A minibinder against a MIP18 family-like domain-containing protein

The surface that the binder covered on its target, a MIP18 family-like domain-containing protein, was made of one side of a helix, a neighbouring strand and the adjoining loops. It offered hydrophobic side chains, exposed backbone and a few charges. Nothing was measured here: every structure and every effect on binding came from a computational prediction.

Target sequence: MTQPSDHGIAAPTTMILHGEVRSIDQFAEDEAALMEAIIAGLRTVTDPEIPVNIYDLGLIYRIELKDDGVVEIDMTLTAPGCPVAGQMLGWVQQAVGVVEGVSDVKMKLVFDPPWDKSRMSDEVQLELGLI

Starting binder, 76 residues: PKYYLSEEEIKEYAEEARELVKNGDYEGVKRILEQYGDVLYAAYKIQDYIVDNWESPQDFDVIVALPEAYYIIKNQ

Folding the sequences together gives this model.
């Protein structure tokens, strides 16, 4: 469940553990470490059109930790018709797939609601000259 | 327009979408989705099948084709 924020704070990524929405402070220590490692992996992937990593851009709507190390990721794109969209899904799958404890990465593309710049923090938007 | 997508239809259209995308027939993907009154729902059901029955990285091309078709239909 994705909720955009417009109070200077980036829109949060929905995190799901054992089929339930949770904040990361509700994770067991090892699950929190796994989620943090997944997010760190996501931060290594940069959008080819906006020079910000895809996590800080707010492109990641949902991360679900499933059983047996399966990770499901809902992400979106900054604009329709991105010519490298399939490659970008592959880059994300690989970046998360190398995290210790991850056995499989299921990538899903969300196209409603569409992404918009308000998903980024004010700090990132100022850096890009958008506000 | 159709408002129901049976499990058999989801499978058949997802497999058809794989072949259409492989052949560069993106108009064919649009024609599948145009049948449905809730195009977004149909696109997501087909995507879910592809994700749950993953075959190869070329499946990302199918996943990407779905929103492209959806946006074209939405703007008609």
């Amino acid at each position: 469940m994705t909720q955009p924020s417009d109070h200077g704070i980036a829109a949060p990524t929905t995190m799901i553990l054992h089929g339930e929405v949770r904040s990361i402070d509700q994770f067991a220590e090892d699950e929190a470490a796994l989620m943090e490692a997944i997010i760190a992996g996501l931060r290594t992937v940069t959008d080819p059109e906006i020079p910000v990593n895809i996590y800080d851009l707010g492109l990641i709507y949902r991360i679900e930790l499933k059983d047996d190390g399966v990770v499901e990721i809902d992400m979106t794109l900054t604009a329709p018709g991105c010519p490298v969209a399939g490659q970008m899904l592959g880059w994300v799958q690989q970046a998360v797939g190398v995290v210790e404890g991850v056995s499989d990465v299921k990538m899903k593309l969300v196209f409603d609601p569409p992404w918009d710049k308000s998903r980024m923090s004010d700090e990132v938007q100022l850096e890009l000259g958008l506000i | 327009p159709k408002y129901y997508l049976s499990e058999e239809e989801i499978k058949e259209y997802a497999e058809e979408a794989r072949e259409l995308v492989k052949n560069g027939d993106y108009e064919g993907v649009k024609r599948i989705l145009e049948q449905y009154g809730d195009v977004l729902y149909a696109a997501y059901k087909i995507q879910d099948y592809i994700v749950d029955n993953w075959e190869s990285p070329q499946d990302f091309d199918v996943i990407v084709a779905l929103p492209e078709a959806y946006y074209i239909i939405k703007n008609q």

The binder met this surface with its third and fourth helices. Its L40, A43, Y44, P67, Y70 and Y71 gathered around F111, an aromatic residue in a target loop. Along the target strand, binder Q47 hydrogen-bonded to the backbone of L109, while binder D48 and D52 formed salt bridges with K108 and K106. Binder F60 lay against the target helix.

The first design combined L40Y, A43I and Y70S, and was expected to reduce affinity sharply relative to the start. All three original side chains had touched target F111. The variant could not be placed reliably, so its contacts were unknown, but adding bulk on helix 3 while removing a ring from helix 4 may have distorted the pocket around F111.

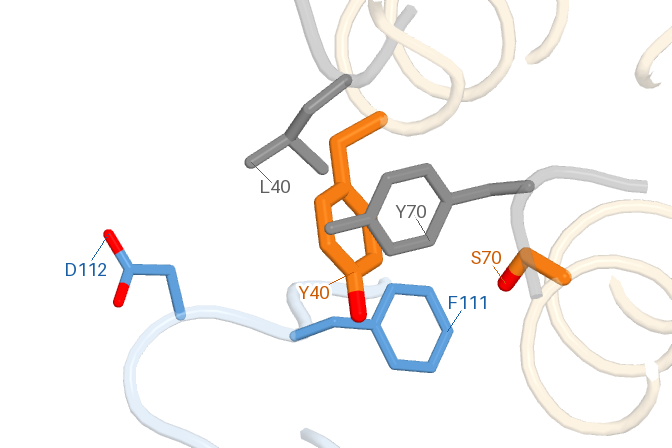
L40Y and Y70S near target F111 and D112, with old side chains in gray, new ones in orange and target residues in blue. Each close-up shows one of several predicted models, with close polar atoms joined by dashes; the text goes by what most predictions agree on, which may be fewer bonds.

V51Y with L66V also brought a large predicted loss of affinity. Binder V51 had rested against target K106 and K108, while L66 only grazed target F111. No dependable arrangement emerged. A tyrosine may have been too large beside the strand, though valine's weaker preference for helices could also have mattered at position 66.

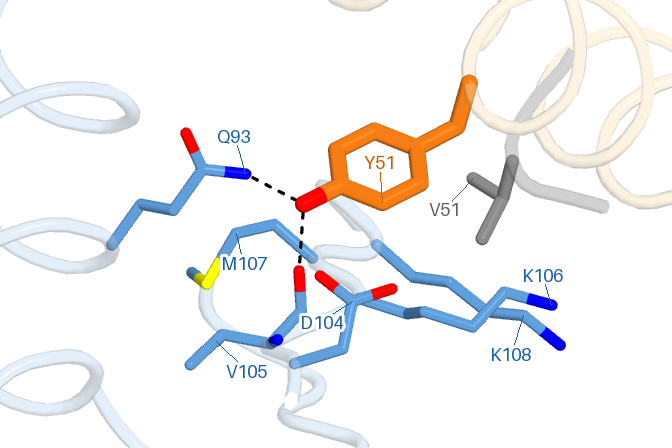
V51Y beside target K106, M107 and K108.

Together, L40M, D52S and Y71L were expected to weaken binding greatly. Binder L40 had touched target F111 and D112, D52 had paired with K106, and Y71 had lain against P80 and F111 while hydrogen-bonding to the F111 backbone. The new interface was uncertain, but serine lacks the charge for that pairing and leucine lacks tyrosine's ring and hydroxyl.

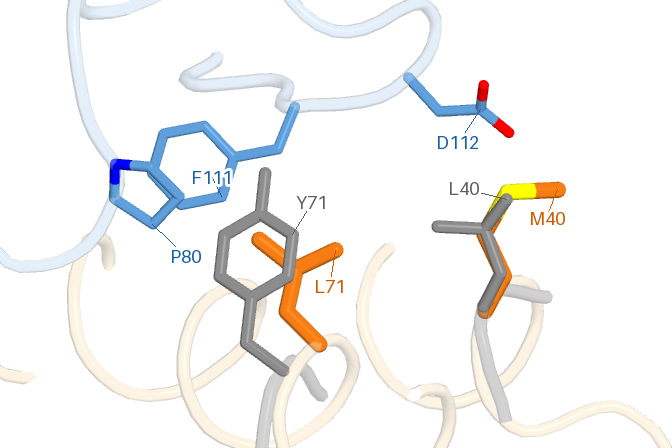
Y71L and L40M with target P80, F111 and D112.

For Y44F and Q47R, the prediction was a steep fall in affinity. Both binder residues had bonded to target backbone, Y44 at F111 and D112, and Q47 at L109. The variant found no clear position. Phenylalanine removed a hydroxyl, and arginine may have brought an unwelcome positive charge close to target K108.

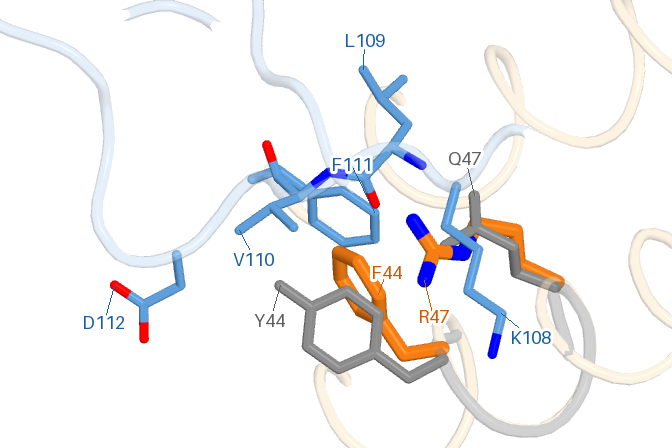
Q47R and Y44F, overlaid on the earlier design's pose, along target K108 to D112.

Pairing L40I with Y44F was expected to reduce affinity. Binder I40 still touched target D112 but no longer F111, and F44 merely brushed target K108, giving up the tyrosine's hydrogen bonds and its contact with F111. Binder A43 also came away from F111. Helix 4 gained contacts with target P80, L89 and L109, which apparently did not make up for the thinner cover over F111.

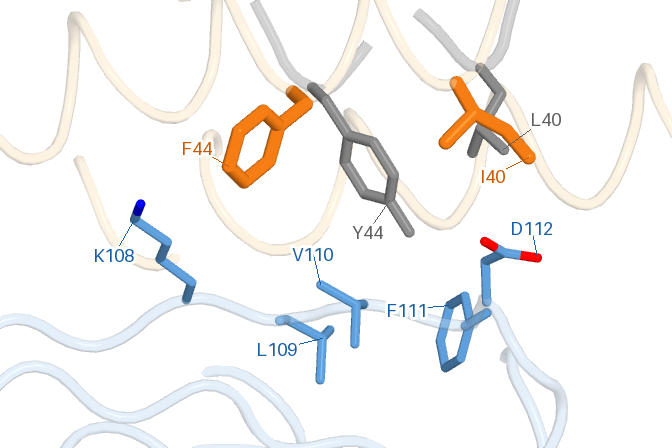
Y44F and L40I beside target K108, F111 and D112.

The next design carried L40F, F60Y and Y70F, and its predicted affinity was far lower. Binder F60 had sat against target G86, L89, G90, Q93 and M107, where the glycines leave room for a flat ring to approach the helix. An added hydroxyl might have fitted poorly there. Without a trustworthy complex, however, the two changes beside target F111 were equally plausible causes.

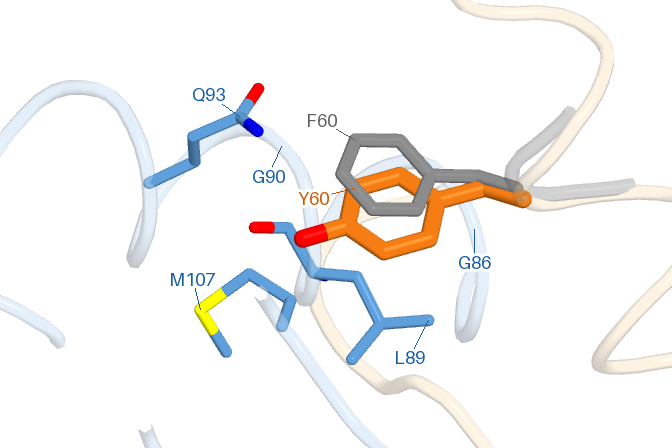
F60Y, superimposed on the earlier design's pose, against target G86, L89, G90, Q93 and M107.

F60Y with P67W was likewise expected to cut affinity severely. Binder P67 had fitted against target L109 and F111, and tryptophan probably needed much more room than that site offered. The binder's placement was unresolved, and any crowding could not be separated from the effect of F60Y at the target helix.

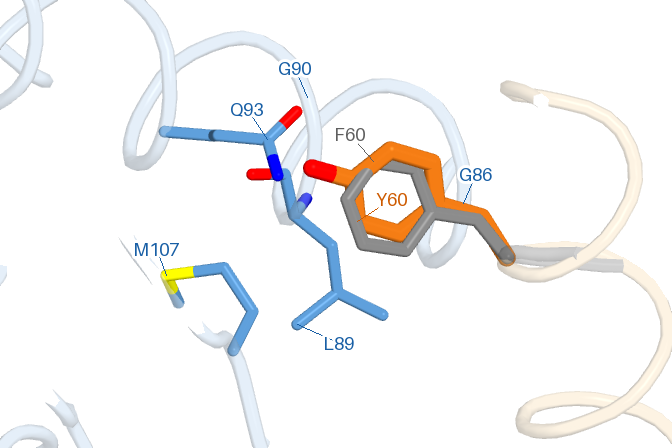
F60Y, laid onto the earlier design's pose, near target G86, L89 and G90.

A large drop in modelled affinity followed Y44S, I63R and V64G. The original binder residues had covered target F111, L109 and A85, respectively. No new contacts could be assigned with confidence, but the changes removed hydrophobic surface and put a charge where isoleucine had met leucine, either of which could have been costly.

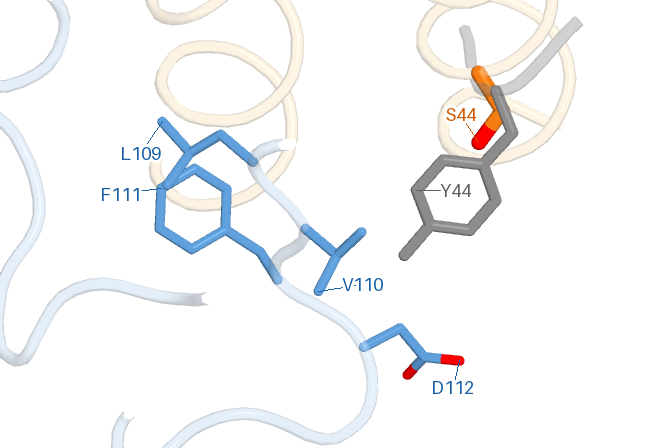
Y44S beside target L109 to D112.

D48S, F60H and E68K were expected to lower affinity markedly. They altered the salt bridge partner of target K108, the ring against the target helix and the residue bonded to the backbone of target G81. With separate parts of the interface changed and no settled complex, no single cause stood out.

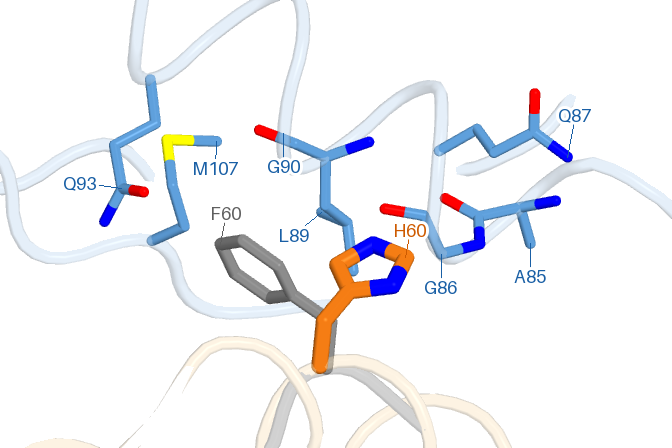
F60H, overlaid on the earlier design's pose, with target G86, L89, G90, Q93 and M107.

With V51F and Y71M, predicted binding was again much weaker. The binder could not be positioned with any certainty. As with tyrosine earlier, a ring at position 51 may have crowded target K106 and K108, while flexible methionine may have been a poor substitute for the tyrosine against target P80 and F111.

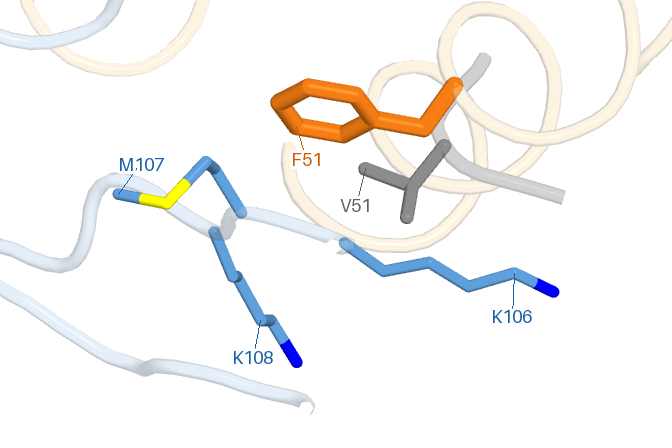
V51F next to target K106, M107 and K108.

The combination of Y44E, E68D and Y71V was expected to reduce affinity heavily. Each original binder residue had hydrogen-bonded to target loop backbone, Y44 at F111 and D112, E68 at G81 and Y71 at F111. Disturbing them all at once may have been too much, although the prediction gave no reliable geometry to check this against.

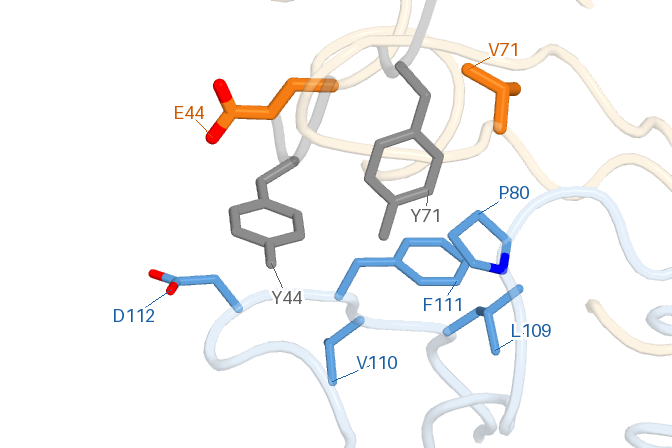
Y44E and Y71V around target P80, F111 and D112.

A43T, P67V and E68K lowered the expected affinity. Binder V67 kept proline's contacts with target L109 and F111, but T43 lost alanine's hold on F111. Binder K68 only skimmed target P80, G81 and C82, without glutamate's hydrogen bond to G81, and binder Y71 lost its bond to the F111 backbone. A looser grip on both loops was a likely explanation.

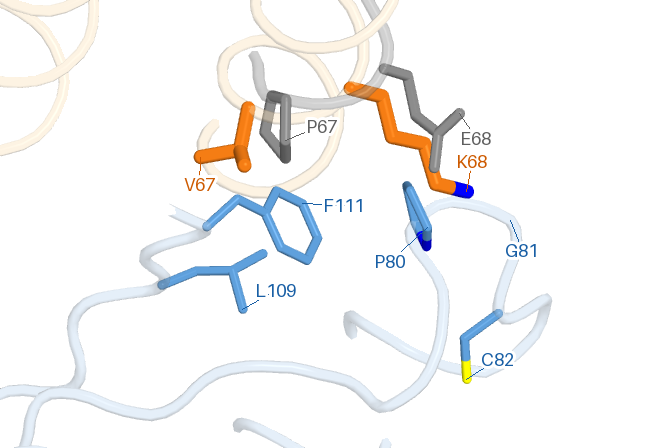
P67V and E68K with target P80, G81, C82, L109 and F111.

A43L, D48Q and V51Y were predicted to weaken binding substantially, leaving the start as the best design so far. The changes enlarged the side chains facing target F111 and the strand, and removed the charge paired with target K108. Crowding along helix 3 was plausible, but the modelled complex was too uncertain to show it.

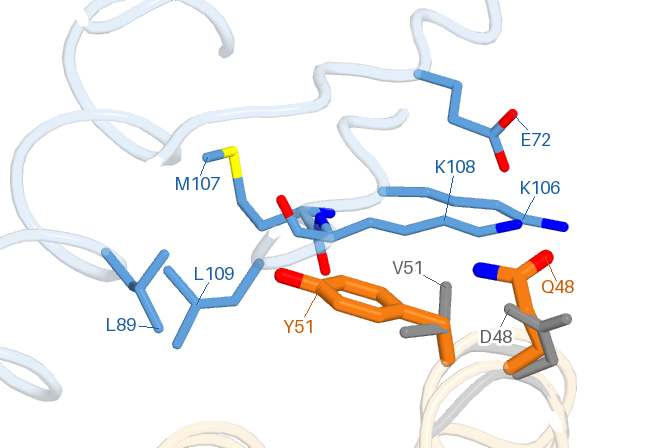
V51Y and D48Q, superimposed on the earlier design's pose, along target K106 to L109.

The design with L20Y, Y44E and I63Q was expected to enhance affinity. Where binder I63 had simply leaned on target L109, Q63 hydrogen-bonded to the backbone of M107 and L109. A glutamine amide can both donate and accept hydrogen bonds, which suits an exposed strand edge. Binder E44 stayed against target F111, although it lost tyrosine's backbone bonds and sat near the like charge of target D112. Position 20, on binder helix 1, had no lasting contact before or after. The new strand bonds were the likeliest source of the gain, but I63Q was not tested alone. All three changes were carried forward in what became the best design so far.

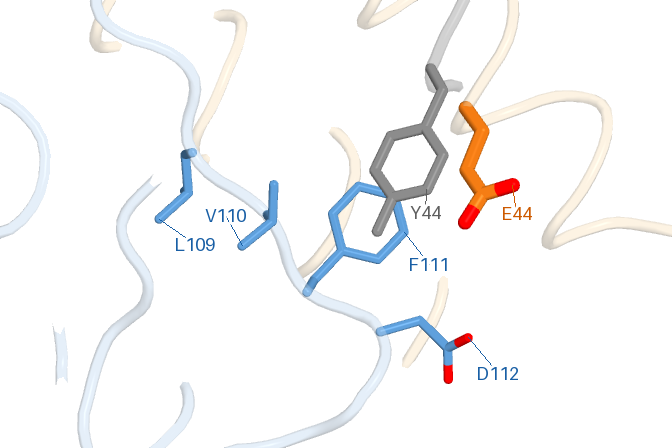
Y44E beside target L109, V110, F111 and D112.

Adding K45A and P67G to that design was expected to enhance affinity greatly. Neither lysine nor alanine at binder position 45 engaged the target, and G67 had only a glancing contact with target F111, on which proline had rested. The gains appeared elsewhere: binder L66 settled against F111, Q47 regained a contact with target K108, and K74 formed a salt bridge with target D112. Binder E44 was no longer close to D112, though Y71 lost its bond to the F111 backbone. Removing proline may have let helix 4 seat itself differently, but K45A could also have contributed. Both changes were kept in the new best design so far.

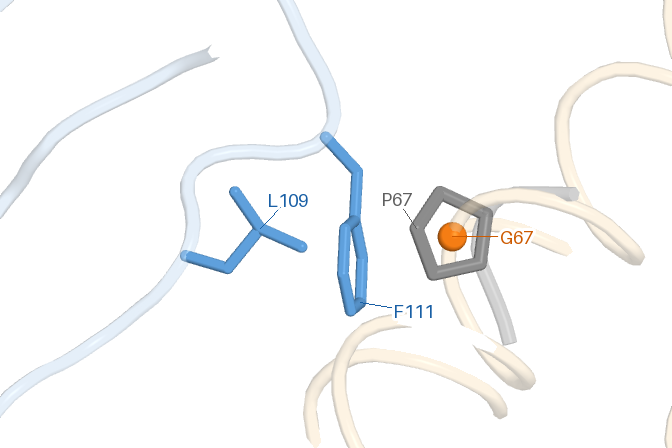
P67G facing target L109 and F111.

On that background, E44K and Q63L produced a large fall in predicted affinity. Binder E44 had touched target F111, and Q63 had bonded to the backbone of target M107 and L109. No convincing complex formed. A leucine side chain cannot make those bonds, and any attraction between K44 and target D112 was apparently not enough to compensate.

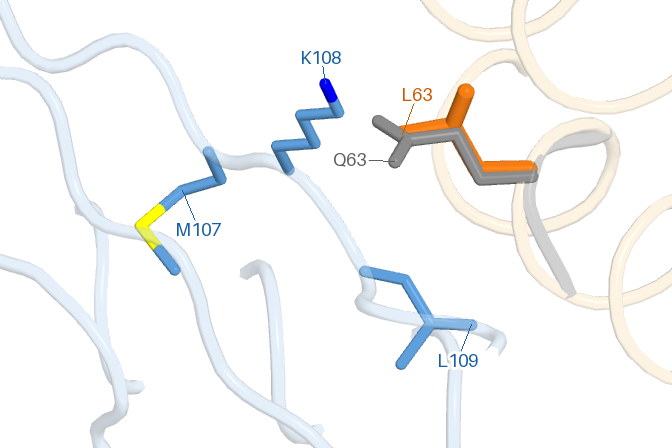
Q63L, laid onto the earlier design's pose, beside target M107, K108 and L109.

D48Q, V64F and E68S were expected to leave affinity far below that of the best design so far. Binder D48 had paired with target K108, V64 had fitted against A85 and L109, and E68 had touched P80 and bonded to G81. The new contacts were indeterminate, but lost charge, excess bulk and shorter reach could each have played a part.

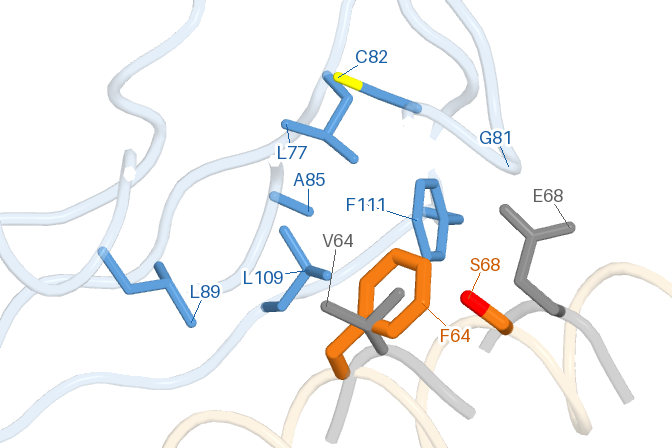
V64F and E68S near target G81, C82, A85 and L109.

For D48T, D52N and F60I, the expected reduction in affinity was also large. Binder T48 lost the salt bridge to target K108, and N52 lost an already faint contact with target K106. Binder I60 still met target G86 and L89 but no longer reached G90, Q93 or M107, suggesting that a branched side chain covered this patch less well than a ring. Farther away, binder E68 let go of target P80 and G81, and K74 parted from target D112.

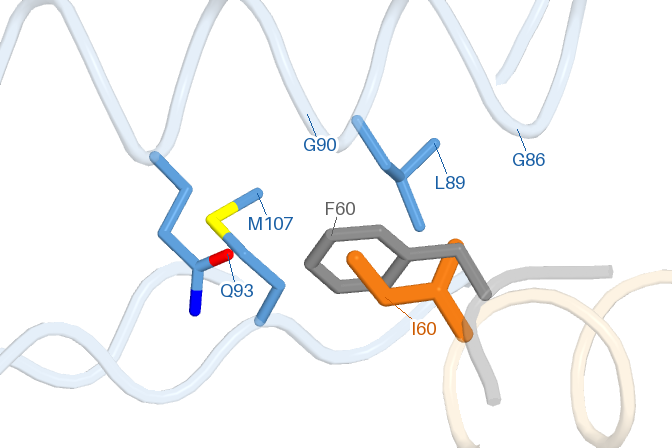
F60I against target G86, L89, G90, Q93 and M107.

The best design overall carried L20Y, Y44E, K45A, I63Q and P67G, and was predicted to bind much more strongly than the start.

Its sequence: PKYYLSEEEIKEYAEEAREYVKNGDYEGVKRILEQYGDVLYAAEAIQDYIVDNWESPQDFDVQVALGEAYYIIKNQ

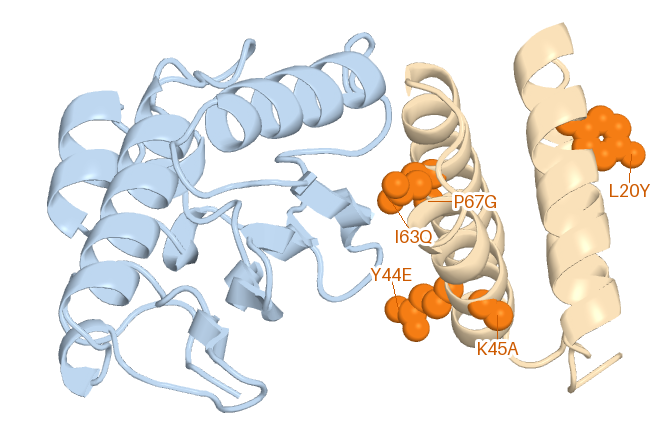
The whole final complex, with the target in pale blue, the binder in pale orange and side chains that differ from the start as orange spheres.

The predictions favored a binder that surrounded target F111, here with L40, A43, E44, Q47, L66 and Y70, and laid a phenylalanine at position 60 across the target helix. Along the target strand, they favored glutamines at binder positions 47 and 63 for backbone hydrogen bonds, an acid at 48 opposite K108, and a compact valine at 64 against A85 and L109. At the target loops, the preferred design had E68 reaching G81, Y71 against P80 and K74 paired with D112, with glycine at 67 perhaps making room for its neighbours.

Designs fared worse in the predictions when they put larger side chains at binder positions 43, 51, 64 or 67, removed the charge at 48, or replaced L40, F60, E68 or Y71. Because changes always came in groups, these were patterns across designs, and none was established for a single residue.